The target is a YcaO domain-containing protein from Actinomycetes, possibly a single domain of it.

Target sequence: MATRKHRWPKTQDGIEDAALHILEWLAEQGVNATLRVDADRLAEDRPAWTFAASGGPLPHGIRADGATPDQCLSMALAELRTAGINVPY

Starting binder sequence: SNEQKEKIDELKNTIFAAESKSLKEKKWIAAILRVLINIIKEEADPEVKGYVEMLESFFEEFVEKIKKLEQ

Predicted starting complex, target first:
């Protein structure tokens, strides 16, 4: 019983694991970043996804939280842009 | 709303600007766009649904170009 996604993913427009690409892109710029889910917050229906980043061109650490990975990453991208990372949007 | 139309237009322009970027840059731009488009689709008012569909179509075309370059 594989829990792996069907090998014909329709939601992927050629970019699977968008979060992994974003983390790698940040690492190439010297930014240490994590995306984690907090099990206790998830069980309580609280925003459980947390992005944290530090180092490199960042003047200080940033943190963003969200109820879904996409919401969390969207907030994180806004924070990164405000901190001076050249986010292309 | 007009704010949503402006955000959609910004993402459309980002897609078009990305067409001249390297394959490596295209890939992380596409990852960022995937996240942002997902949020816009979730939040869009009924009046901008057509704009979102057009944006998604441009994005899908952009991703197909990336896939061809990787082959």
């Amino acid at each position: 019983m594989a829990t792996r996604k069907h090998r014909w993913p329709k939601t992927q427009d050629g970019i699977e694991d968008a979060a992994l690409h974003i983390l790698e892109w940040l690492a190439e710029q010297g930014v240490n970043a994590t995306l984690r889910v907090d099990a206790d917050r998830l069980a309580e229906d609280r925003p459980a996804w947390t992005f944290a980043a530090s180092g490199g061109p960042l003047p200080h650490g940033i943190r963003a939280d969200g109820a879904t990975p996409d919401q969390c990453l969207s907030m994180a991208l806004a924070e990164l842009r405000t901190a001076g990372i050249n986010v292309p949007y | 709303s007009n704010e949503q139309k402006e955000k959609i237009d910004e993402l459309k322009n980002t897609i078009f600007a990305a067409e001249s970027k390297s394959l490596k840059e295209k890939k992380w731009i596409a990852a960022i766009l995937r996240v942002l488009i997902n949020i816009i689709k979730e939040e869009a008012d009924p009046e901008v649904k057509g704009y979102v569909e057009m944006l998604e179509s441009f994005f899908e075309e952009f991703v197909e170009k990336i896939k061809k370059l990787e082959q």

Every structure and every verdict on binding here comes from a computed prediction, not a measurement.

## Variant 1: A31E

Ala31, on the binder's second helix, rests against the target's Ala18 and His21. With A31E, predicted engagement of the target wanes sharply, and the starting design remains the current lead. No reliable bound arrangement emerges, probably because a site fitted to a methyl group cannot accommodate a longer, charged side chain.

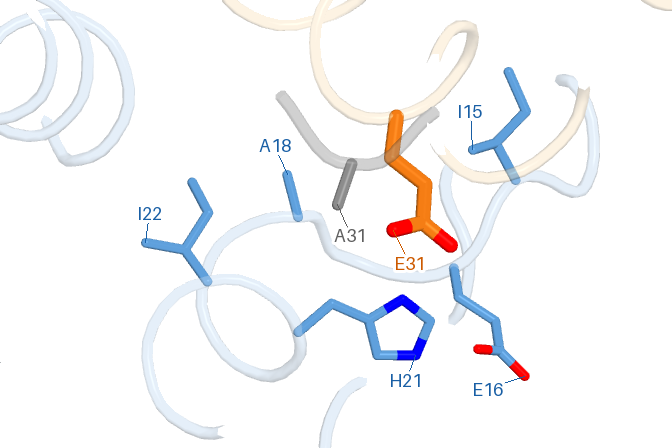
A31E near target Ala18 and His21, with the old side chain gray, the new one orange and target residues blue. Here and below, any dashes link polar atoms that lie close in one sampled model; the text follows the consensus of the predictions, so the two can differ.

## Variant 2: I39E

Farther along helix 2, binder Ile39 lies against target Asp70 and Gln71. The I39E form is predicted to grip the target less tightly and is set aside. Its placement becomes uncertain. Glutamate likely sacrifices nonpolar contact while bringing a negative charge close to that of Asp70.

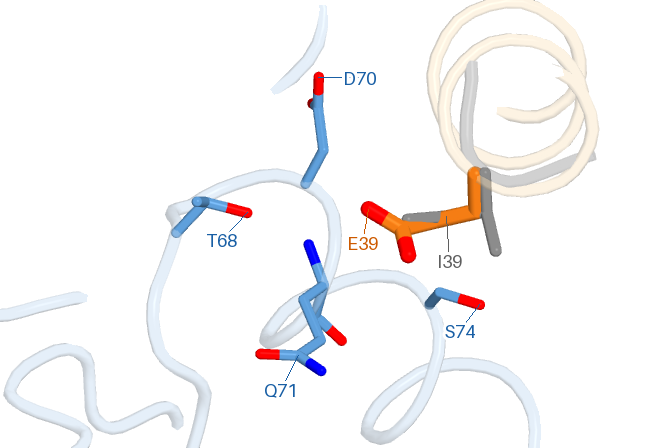
I39E beside target Asp70, Gln71 and Ser74.

## Variant 3: W28L + I29T

Binder Trp28 contacts target Trp25 and Pro88, and its neighbor Ile29 also meets Pro88. The model says W28L + I29T strengthens the interface, and this variant becomes the current lead.

Leu28 keeps the tryptophan's partners, while Thr29 only grazes Pro88. The binder shifts, so that its Ile32 trades target Trp25 for Tyr89 and its Val35 reaches target Leu77. Smaller side chains may let the helix settle more favorably, though neither edit can be credited alone.

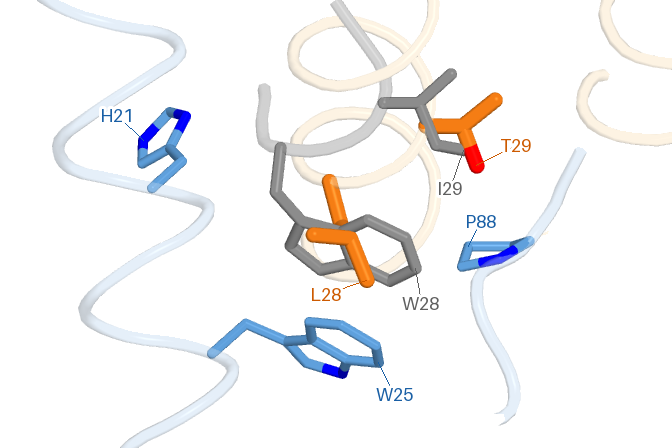
W28L + I29T with target His21, Trp25 and Pro88.

## Variant 4: I32Y

Binder Ile32, midway along helix 2, occupies a hydrophobic pocket formed by target Ile22, Leu77, Val87, Pro88 and Tyr89. Computed engagement falls steeply with I32Y, and the edit is dropped. The variant finds no dependable fit, suggesting that the pocket cannot take a large, rigid ring tipped with a hydroxyl.

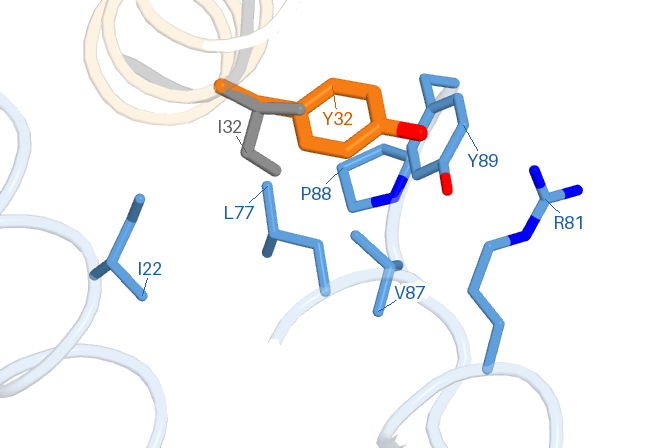
I32Y overlaid on the earlier design's pose, among target Ile22, Leu77, Val87, Pro88 and Tyr89.

## Variant 5: E10Q

Glu10, on binder helix 1, has no lasting contact with the target. The E10Q form is expected to grip more tightly and becomes the current lead.

Gln10 brushes target Arg81 and Tyr89, and binder Ala30 and Val63 gain contact with target Ile15. A neutral amide may sit more comfortably by the tyrosine ring, but such light contact does not fully explain the gain.

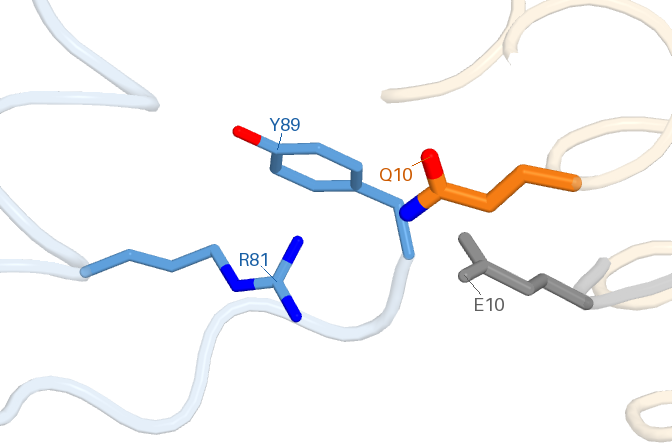
E10Q near target Arg81 and Tyr89.

## Variant 6: L11D + E60D

Neither Leu11 on binder helix 1 nor Glu60 on helix 3 touches the target consistently. According to the model, L11D + E60D weakens the interface, so the current lead stands.

The aspartates make no steady contact either, yet binder Val35 loses target Leu77, and binder Leu36 and Ile39 lose target Ser74. Aspartate is a poor helix former, so either edit might disturb the scaffold behind helix 2.

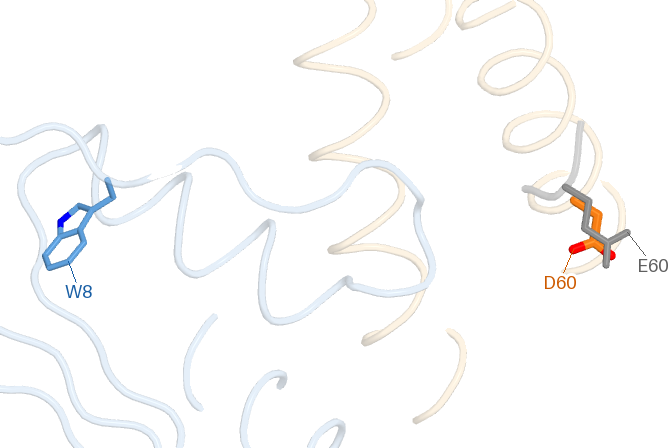
E60D with target Trp8.

## Variant 7: L28E

Binder Leu28 leans on target Trp25 and Pro88. Predicted engagement by the L28E variant drops greatly, and leucine stays. The model cannot place this binder with confidence. A carboxylate is costly to strip of water, and these largely nonpolar rings probably offer little in return.

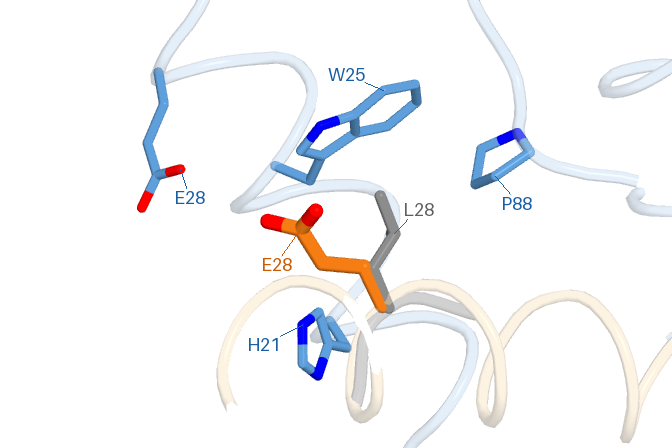
L28E superimposed on the earlier design's pose, beside target Trp25, Glu28 and Pro88.

## Variant 8: I32Y + V63W

Binder Ile32 fills the target's hydrophobic pocket, while Val63 on helix 3 touches target Ile15. The I32Y + V63W form is predicted to grip far less tightly and is discarded. No convincing complex results. Because I32Y alone is enough to cause such a loss, the pair reveals little about tryptophan at position 63.

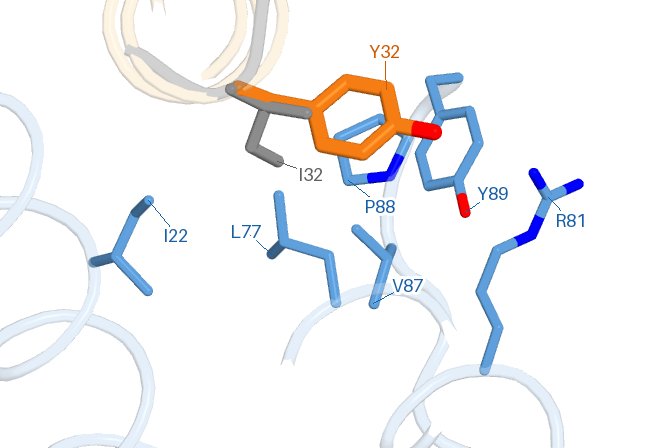
I32Y from the paired variant, laid onto the earlier design's pose near target Ile22, Leu77 and Tyr89.

## Variant 9: R34A + N38S

On binder helix 2, Arg34 contacts target Ala18, and Asn38 lies against target Asp70 and hydrogen-bonds to it. The model says R34A + N38S leaves the interface about as strong as before, and the current lead is retained.

Ser38 preserves the contact and hydrogen bond, while Ala34 scarcely reaches Ala18. Binder Val35 loses target Leu77, and binder Ile39 loses target Ser74. The long arginine appears dispensable, and a small hydroxyl seems able to replace the amide.

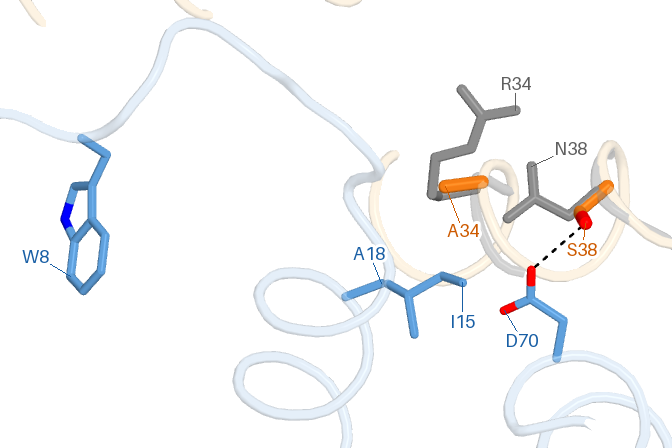
R34A + N38S with target Ile15, Ala18 and Asp70.

## Variant 10: I32L

I32L replaces binder Ile32, in the pocket around target Ile22 and Leu77, with its isomer. Modelled engagement wanes dramatically, and isoleucine is kept.

Leu32 reaches the same pocket residues, but the binder moves. Its Ala30 and Val63 leave target Ile15, its Leu36 leaves target Ser74, and its Arg34 meets target Gly14. Moving the branch one carbon outward apparently forces the helix to adjust at the expense of contacts elsewhere.

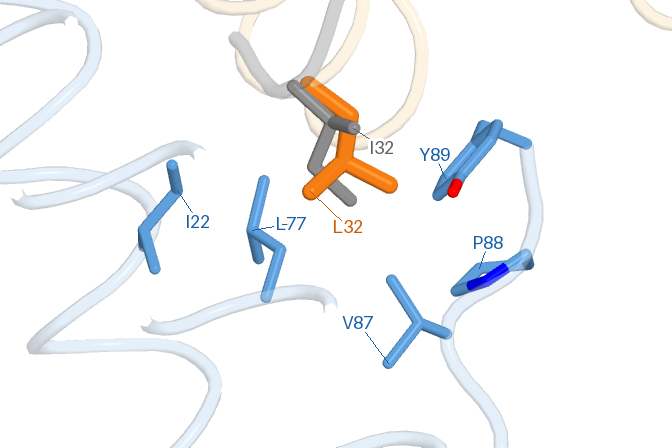
I32L among target Ile22, Leu77, Val87, Pro88 and Tyr89.

## Variant 11: L28Y

L28Y puts tyrosine where binder Leu28 meets target Trp25 and Pro88. This form is predicted to grip more tightly and takes over as the current lead.

Tyr28 lies along target His21, Glu24, Trp25 and Glu28, and hydrogen-bonds to Glu28. Binder Gln10 and Leu11 settle onto target Tyr89, binder Ile32 exchanges Tyr89 for Trp25, and binder Val35 loses target Leu77. Tyrosine likely suits this mixed surface by offering a ring to the aromatic residues and a hydroxyl to the acid, a pairing that tryptophan, leucine and glutamate lack.

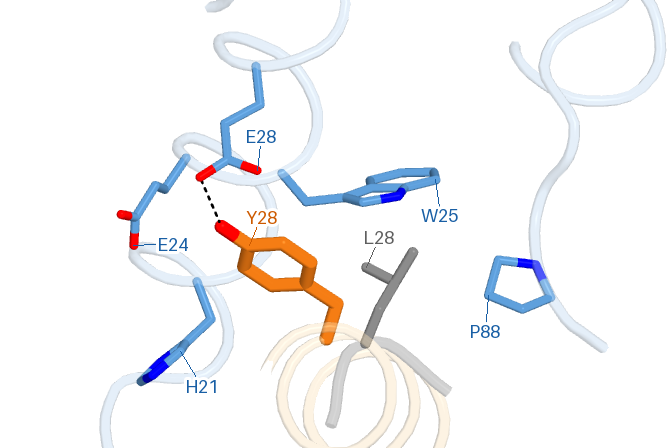
L28Y beside target His21, Glu24, Trp25 and Glu28.

## Variant 12: L11S + V35K

Binder Leu11 now touches target Tyr89, and binder Val35 nestles among target Asp70, Leu73 and Ser74. In the model, L11S + V35K severely weakens the interface, and neither edit is kept.

No trustworthy binding position is found. Lysine may be too long and polar for the valine's niche despite the nearby acid, and serine removes nonpolar surface, but their effects cannot be separated.

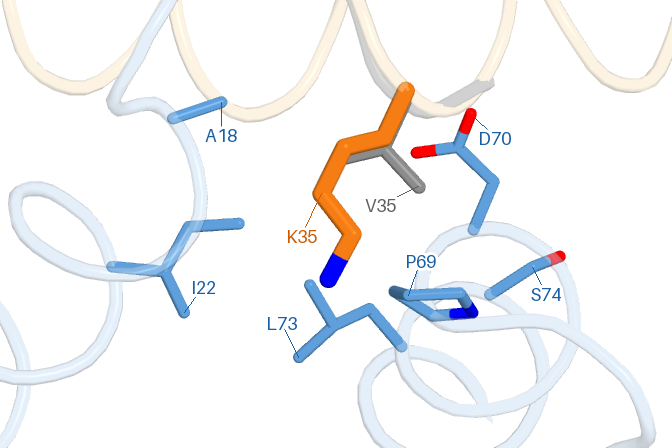
V35K overlaid on the earlier design's pose, near target Asp70, Leu73 and Ser74.

## Variant 13: K24L + A31F

Lys24, early in binder helix 2, forms a salt bridge with target Glu28, while binder Ala31 faces target Ala18 and His21. Predicted engagement collapses with K24L + A31F, leaving the current lead in place.

The complex is no longer well defined. Leucine cannot form the salt bridge, and phenylalanine, like glutamate before it, probably crowds position 31. Either edit could account for the loss.

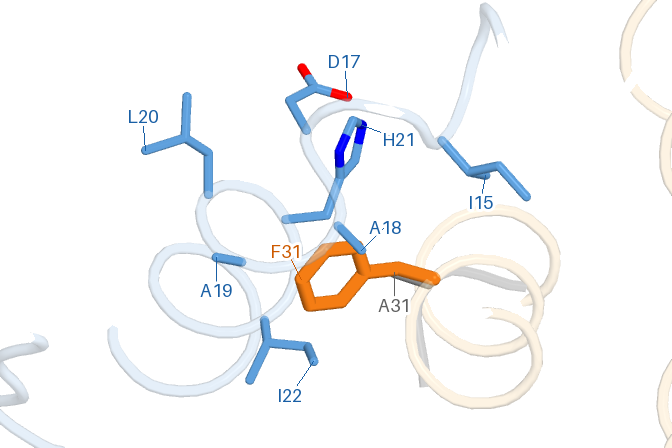
A31F laid onto the earlier design's pose, beside target Ala18, His21 and Ile22.

## Variant 14: V35T

V35T exchanges a methyl for a hydroxyl where binder Val35 meets target Asp70, Leu73 and Ser74. This form is expected to grip much less tightly and is rejected. The model settles on no clear placement. Since threonine and valine are nearly the same shape, the site probably requires a nonpolar group.

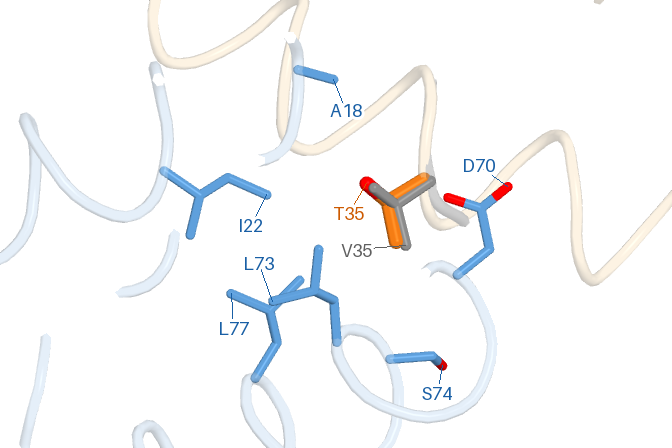
V35T with target Asp70, Leu73, Ser74 and Leu77.

## Variant 15: F16K + I39V

Phe16 on binder helix 1 makes no sustained target contact, whereas binder Ile39 touches target Asp70, Gln71 and Ser74. The model says F16K + I39V strengthens the interface, and both edits enter the current lead.

Val39 keeps Asp70 and Gln71 but not Ser74, Lys16 stays off the interface, and binder Tyr28 loses target Glu24. These contacts do not explain the improvement, which could come from either edit.

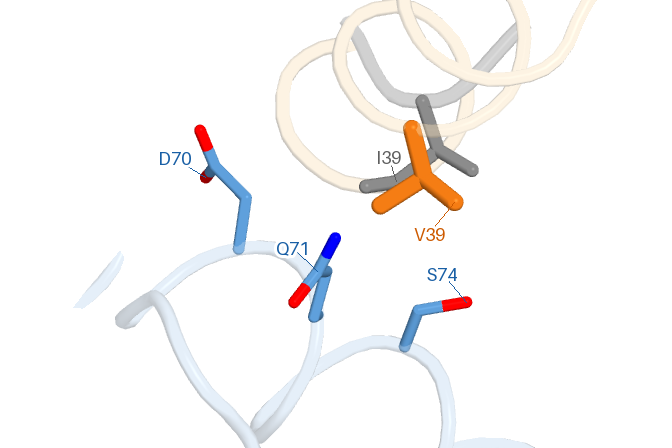
I39V beside target Asp70, Gln71 and Ser74.

## Variant 16: K27Q + L36N

On binder helix 2, Lys27 skims target His21, and Leu36 rests on target Ser74 and Tyr89. Computed engagement wanes with K27Q + L36N, and the pair is dropped.

Gln27 remains at the fringe of His21. Asn36 hydrogen-bonds to Ser74 and still meets Tyr89, while binder Thr14 gains target Pro88. The new bond may not repay the loss of leucine's nonpolar surface, although removing the lysine's charge could also matter.

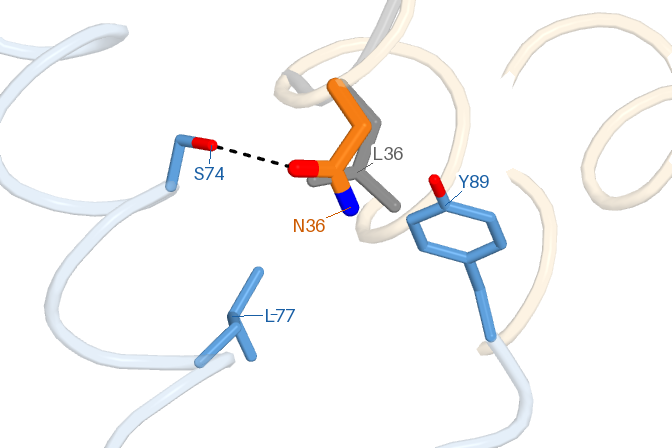
L36N near target Ser74, Leu77 and Tyr89.

## Variant 17: K24Q + N38H

Binder Lys24 pairs with target Glu28, and binder Asn38 hydrogen-bonds to target Asp70. The K24Q + N38H form is predicted to hold the target far more loosely, so the current lead is unchanged.

His38 maintains the bond to Asp70, but Gln24 hardly reaches Glu28. The binder shifts, and its Glu42 loses a hydrogen bond to target Gln71. The missing salt bridge is a plausible cause, though histidine's bulk may contribute.

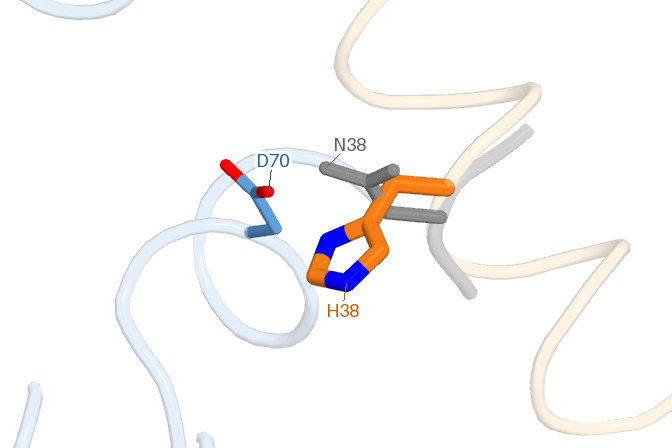
N38H with target Asp70.

## Variant 18: K24S

K24S changes only binder Lys24, the salt-bridge partner of target Glu28. The model says it greatly weakens the interface, and lysine is retained.

Ser24 has no persistent target contact, the binder changes position, and its Val63 leaves target Ile15. This single edit suggests that the long, positive side chain anchors the start of helix 2.

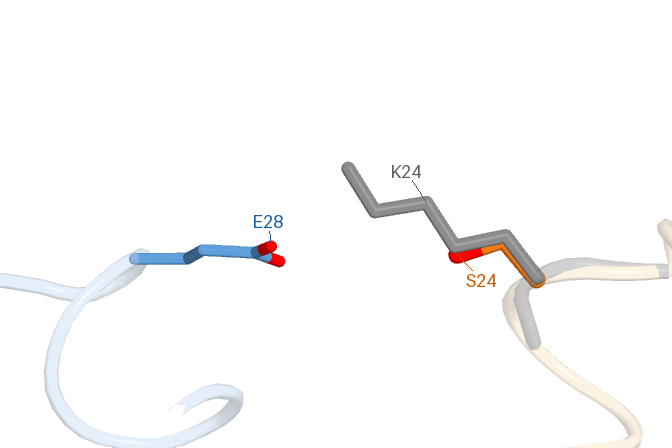
K24S with target Glu28.

## What the target favors

The best design overall is variant 15, which carries E10Q + F16K + W28Y + I29T + I39V and is predicted to bind far better than the start, with a confidently modelled interface.

Final binder sequence: SNEQKEKIDQLKNTIKAAESKSLKEKKYTAAILRVLINVIKEEADPEVKGYVEMLESFFEEFVEKIKKLEQ

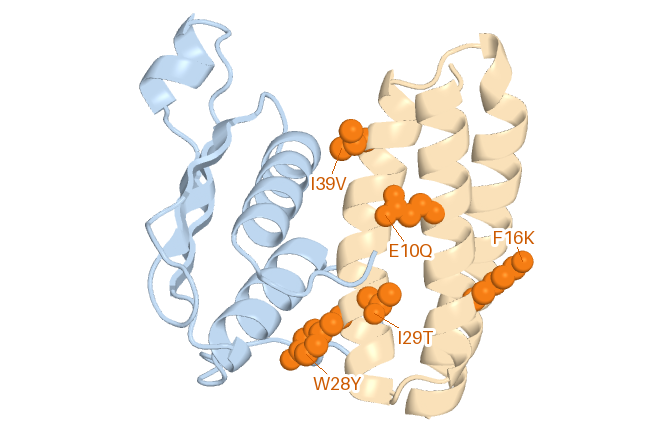
The final complex, with the target pale blue, the binder pale orange and side chains that differ from the start as orange spheres.

The predictions favor a closely fitted nonpolar stripe on binder helix 2: a tiny alanine at 31, isoleucine in the hydrophobic pocket at 32, valine at 35 and probably leucine at 36. Valine or isoleucine suits position 39.

Polar contacts flank this stripe. At one end, binder Lys24 and Tyr28 engage target Glu28, with the tyrosine also lying against target His21 and Trp25. At the other, a small hydrogen-bond donor at 38 meets target Asp70, and binder Glu42 bonds to target Gln71. Binder Gln10, Leu11 and Thr14 add support at target Tyr89, as binder Val63 does at target Ile15, while Arg34 of the binder seems replaceable.

The predictions argue against enlarging position 31, reshaping 32, making 35 polar, placing acids at 28 or 39, or giving up the lysine at 24. Within the stripe, even edits as conservative as I32L and V35T carry a large predicted cost.